User: The target is the cell shape determination protein CcmA from Spirochaetaceae.

Target sequence: MFTFKDNLKIKGEYFGSIESGGTLYIDDTAHFEGDINVRCTVIAGNIIGDIIAAEKIEIIGNSVIKGNLKAPIIKIADGVQIEGRCHMIHNADTVDIFTTTVSQLKKSVSIV

Starting minibinder: NEEIEEYDGVTVEIEAKGASPEVREEAKKMAKQLKEIALKNNIKKVTIETNIGGVDFRFTLRQ

Advisor: Nothing here comes from an assay; all structures and effects on binding are model predictions.

User: Is mutating the binder's isoleucine 37 to leucine and glutamate 49 to glutamine likely to strengthen binding?

Advisor: No, it probably weakens it greatly, and no reliable complex emerges. In the parent sequence, Ile37 on the first helix rests against target Phe2 and Tyr14, while Glu49 on the third strand forms a salt bridge with target Lys11. Leucine branches differently and glutamine lacks the charge, so either could be responsible.

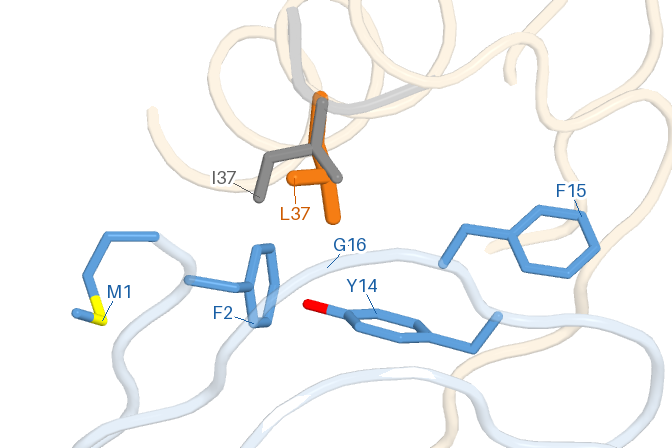
Isoleucine 37 to leucine near target Phe2 and Tyr14, with the old side chain gray, the new one orange and target residues blue. In every panel, a dashed line is a polar contact in that particular model; the text counts only contacts that most of the models share.

User: Evaluate the effect of lysine 45 to arginine with glutamate 49 to alanine.

Advisor: Predicted affinity decreases sharply, with no dependable binding arrangement. Binder Lys45 pairs with target Glu13 through the backbone, and arginine keeps its charge. Alanine cannot form the salt bridge to target Lys11, making it the likelier cause, though neither mutation is isolated.

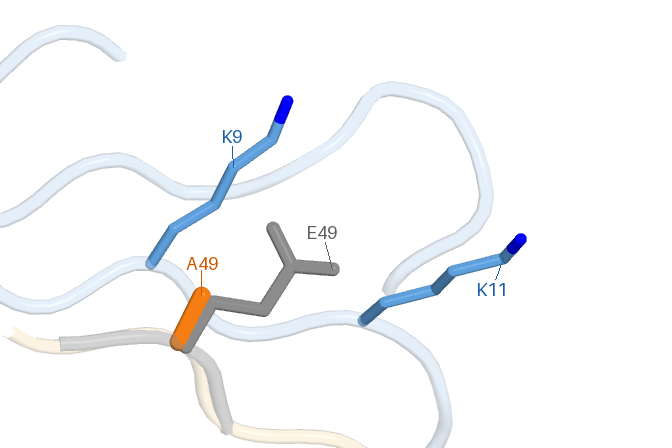
Glutamate 49 to alanine, with target Lys9 and Lys11.

User: Would leucine 34 to valine with isoleucine 37 to tryptophan hurt the binder's grip?

Advisor: Yes, it should weaken binding badly, and the model cannot place the binder with confidence. Both original helix residues touch target Phe2. Valine may fall short of that ring, or tryptophan may crowd it.

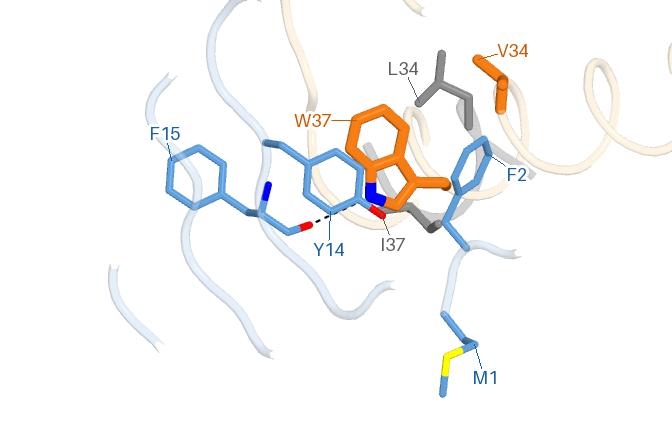
Leucine 34 to valine and isoleucine 37 to tryptophan, with target Phe2 and Tyr14.

User: Is this binder improved by isoleucine 48 to leucine?

Advisor: It appears so, by a large predicted margin. On the third strand, Leu48 keeps isoleucine's contacts with target Phe2 and Leu8 and also reaches Ile10. Binder Asn51 gains a backbone hydrogen bond to target Asn7, while binder Leu34 leaves Phe2. Branching farther from the backbone seems to suit this hydrophobic patch. This becomes the parent sequence.

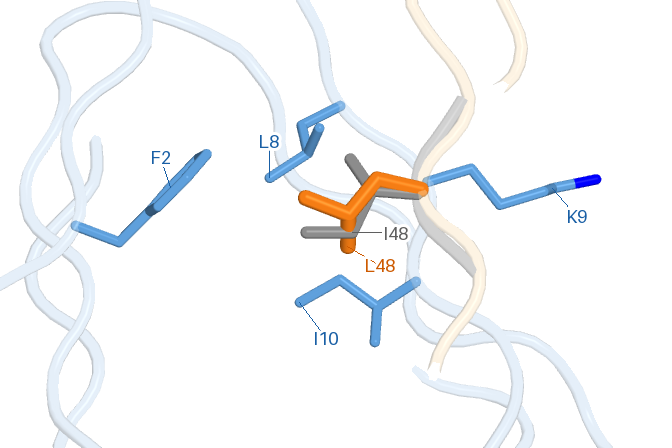
Isoleucine 48 to leucine, with target Phe2, Leu8 and Ile10.

User: Is glutamine 33 to tyrosine with threonine 47 to isoleucine likely to strengthen binding?

Advisor: No, it probably weakens it severely, leaving no credible complex. Helix residue Gln33 lies against target Phe2 and hydrogen-bonds to Thr3, which a bulky tyrosine may not reproduce. Binder Thr47 pairs with target Lys11 through the backbone, as isoleucine could in principle, so suspicion leans toward the tyrosine.

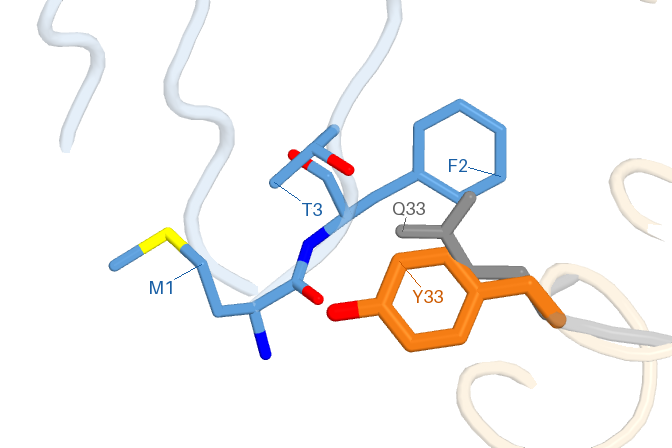
Glutamine 33 to tyrosine, overlaid on the parent's pose, with target Phe2 and Thr3.

User: Evaluate the effect of isoleucine 43 to lysine with lysine 45 to isoleucine.

Advisor: Computed affinity drops steeply, and the binder's placement becomes uncertain. Loop residue Ile43 nestles against target Tyr14 and Phe15, whereas binder Lys45 now only grazes Gly12 and Glu13. A charge against those aromatic rings may be the problem, although the swap doesn't separate the effects.

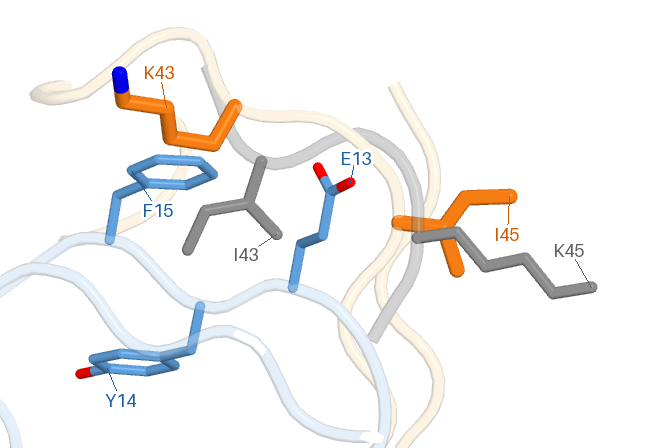
Isoleucine 43 to lysine and lysine 45 to isoleucine, with target Glu13, Tyr14 and Phe15.

User: Would asparagine 51 to threonine with aspartate 56 to proline hurt the binder's grip?

Advisor: No, it is predicted to improve it, and both mutations join the parent sequence. Thr51 keeps asparagine's backbone hydrogen bond to target Asn7, and position 56, on the fourth strand, has no lasting target contact before or after. The contacts don't explain the gain, though threonine's preference for strands might contribute.

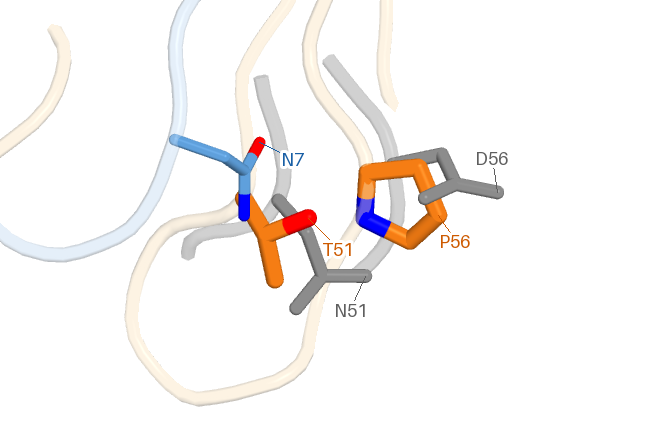
Asparagine 51 to threonine and aspartate 56 to proline, with target Asn7.

User: Is this binder improved by glutamine 33 to histidine with isoleucine 43 to tryptophan?

Advisor: It appears not; predicted binding worsens. His33 still touches target Phe2 but loses the hydrogen bonds to Thr3. Trp43 keeps target Tyr14 and Phe15 and adds a hydrogen bond to the Phe15 backbone. Other contacts shift: binder Leu34, Leu48 and Thr51 gain some, but Met30 leaves target Phe4, and Ile37 leaves Met1 and Tyr14. Either mutation could be unsettling the helix's fit.

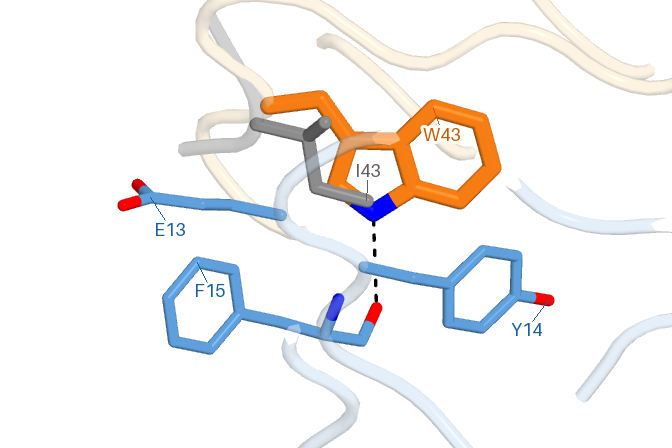
Isoleucine 43 to tryptophan, with target Tyr14 and Phe15.

User: Is lysine 35 to alanine with isoleucine 37 to valine likely to strengthen binding?

Advisor: Yes, likely, and both are carried into the parent sequence. Helix position 35 has no persistent target contact either way. Ile37 touches target Met1 and Tyr14 in the parent, whereas Val37 touches Phe2 and Tyr14. The smaller side chain may fit better between the rings, or alanine may steady the helix.

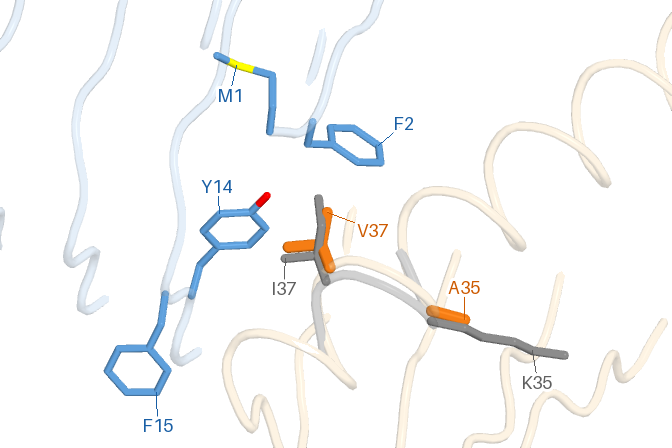
Lysine 35 to alanine and isoleucine 37 to valine, with target Met1, Phe2 and Tyr14.

User: Evaluate the effect of isoleucine 43 to alanine.

Advisor: Modelled affinity falls a long way. Alanine loses target Tyr14 and Phe15 and merely brushes Glu13, and binder Gln33 loses its hydrogen bonds to target Thr3. A methyl group seems too small to anchor the loop.

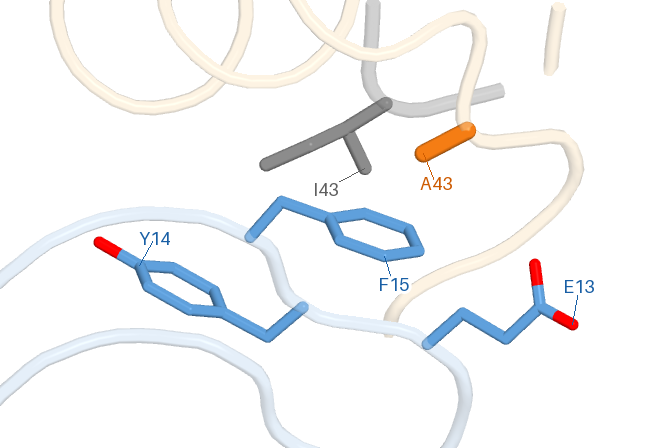
Isoleucine 43 to alanine, with target Glu13, Tyr14 and Phe15.

User: Would isoleucine 43 to glutamine hurt the binder's grip?

Advisor: Yes, it is expected to weaken binding. Glutamine still reaches target Tyr14 and Phe15 and hydrogen-bonds to the Phe15 backbone, but binder Val37 loses Tyr14. The added bond apparently cannot make up for isoleucine's hydrophobic fit.

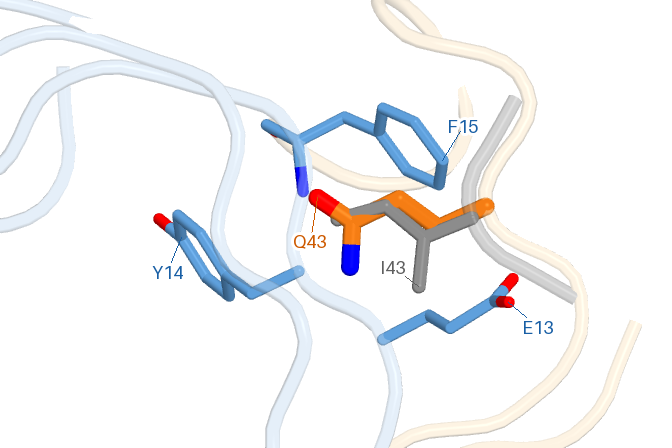
Isoleucine 43 to glutamine, with target Tyr14 and Phe15.

User: Is this binder improved by isoleucine 43 to threonine?

Advisor: It appears not; computed binding worsens. Threonine keeps target Phe15, but both it and binder Val37 lose Tyr14. It branches like isoleucine yet is shorter and polar, so branching alone seems insufficient.

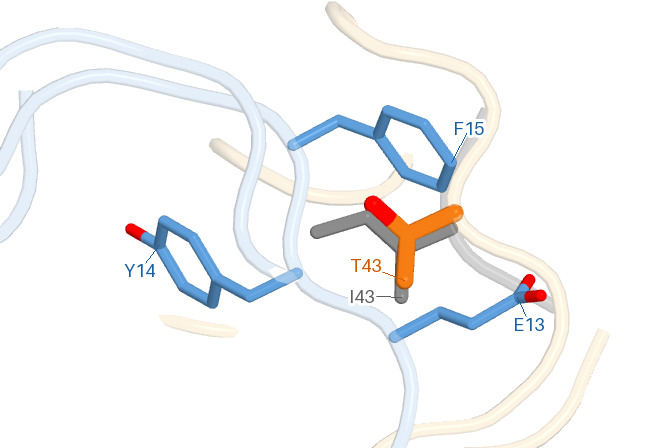
Isoleucine 43 to threonine, with target Tyr14 and Phe15.

User: Is leucine 48 to aspartate likely to strengthen binding?

Advisor: No, it probably weakens it drastically, and no trustworthy complex forms. Binder Leu48 sits among target Phe2, Leu8 and Ile10, where aspartate would presumably bury a charge with nothing to balance it.

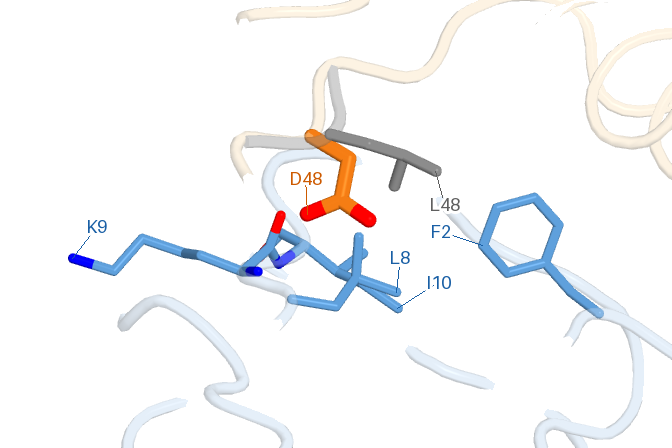
Leucine 48 to aspartate, overlaid on the parent's pose, with target Phe2, Leu8 and Ile10.

User: Evaluate the effect of valine 46 to proline.

Advisor: Predicted affinity decreases greatly. Val46, on the third strand, lies against target Glu13 and Tyr14, while proline only skims Lys11 and Glu13. With its constrained backbone and no amide hydrogen, proline probably distorts the strand that pairs with the target.

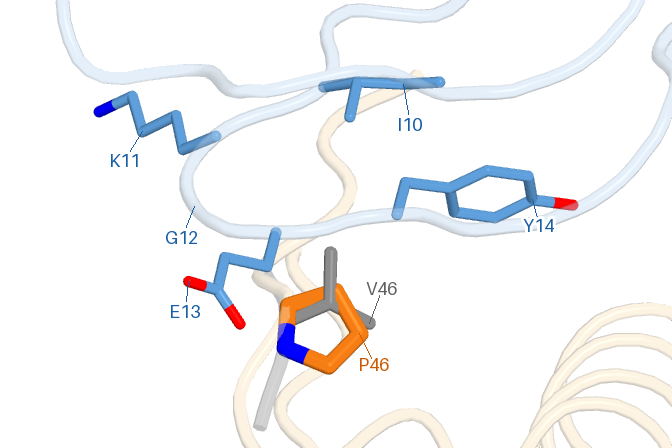
Valine 46 to proline, with target Lys11, Glu13 and Tyr14.

User: Would glutamine 33 to leucine hurt the binder's grip?

Advisor: Yes, it should weaken binding heavily, with no convincing placement of the binder. Leucine might still cover target Phe2, but its side chain cannot hydrogen-bond to Thr3. Together with the tyrosine and histidine candidates, this suggests that glutamine's amide matters.

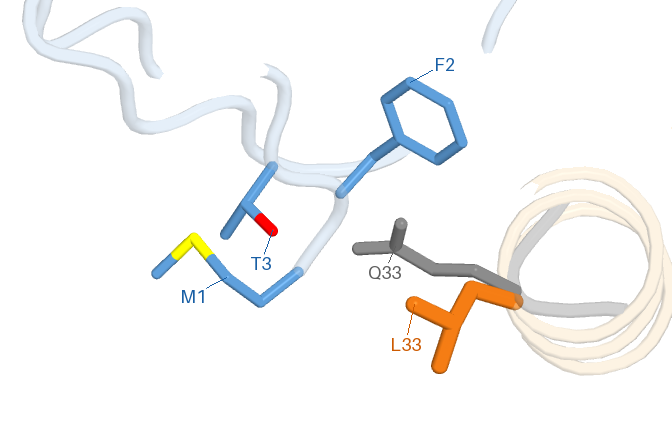
Glutamine 33 to leucine, overlaid on the parent's pose, with target Phe2 and Thr3.

User: Is this binder improved by threonine 50 to methionine?

Advisor: It appears not; predicted binding hardly changes, so the parent sequence stays. On the third strand, methionine keeps target Leu8 and gains Phe2 but gives up threonine's hydrogen bond to the Asn7 backbone. The gain and loss may cancel.

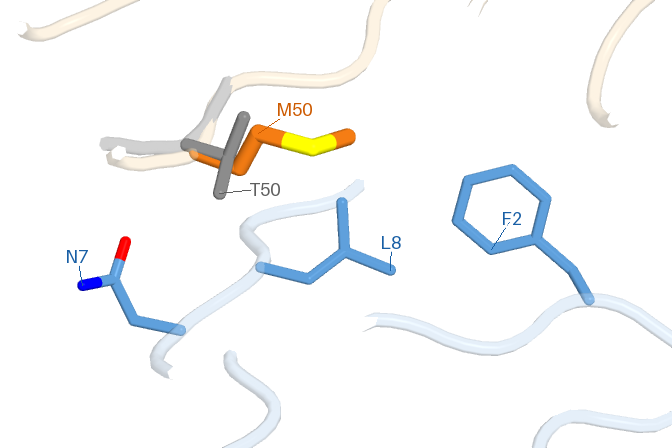
Threonine 50 to methionine, with target Phe2, Asn7 and Leu8.

User: Which candidate is best overall?

Advisor: The one combining lysine 35 to alanine, isoleucine 37 to valine, isoleucine 48 to leucine, asparagine 51 to threonine and aspartate 56 to proline. It is predicted to bind far better than the starting design, with a confidently modelled interface.

Final sequence: NEEIEEYDGVTVEIEAKGASPEVREEAKKMAKQLAEVALKNNIKKVTLETTIGGVPFRFTLRQ

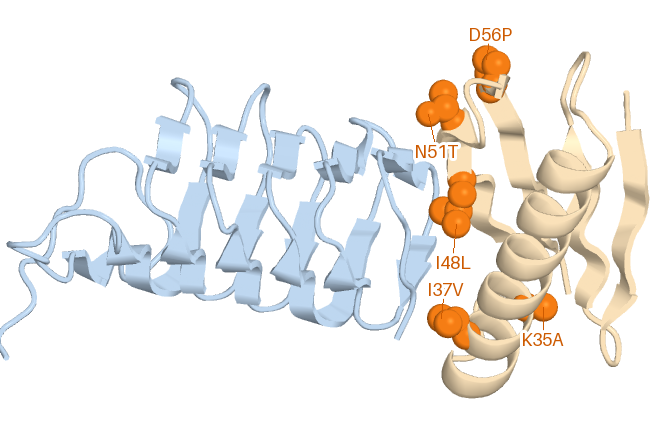
The final complex, with the target pale blue, the binder pale orange and side chains that differ from the start as orange spheres.

User: What does this target want from a binder?

Advisor: The predictions favor a strand that pairs with the target's backbone, here binder Thr47, Glu49 and Thr51 against target Lys11, Lys9 and Asn7, with hydrophobic side chains alongside. Leucine at 48 suits target Phe2, Leu8 and Ile10, while isoleucine at 43 covers Tyr14 and Phe15 and valine at 46 meets Tyr14. Position 50 accepts threonine or methionine.

On the helix, they favor glutamine at 33 for hydrogen bonds to target Thr3. The best candidate also has Met30 against target Phe2 and Phe4, Asn41 bonding to the Phe15 backbone, and a compact valine at 37. Glu49 seems worth keeping for its salt bridge to target Lys11, though positions 37 and 49 only change alongside other mutations.

The predictions disfavor aspartate at 48, proline at 46, small or polar residues at 43, and trading the amide at 33 for a purely hydrophobic side chain.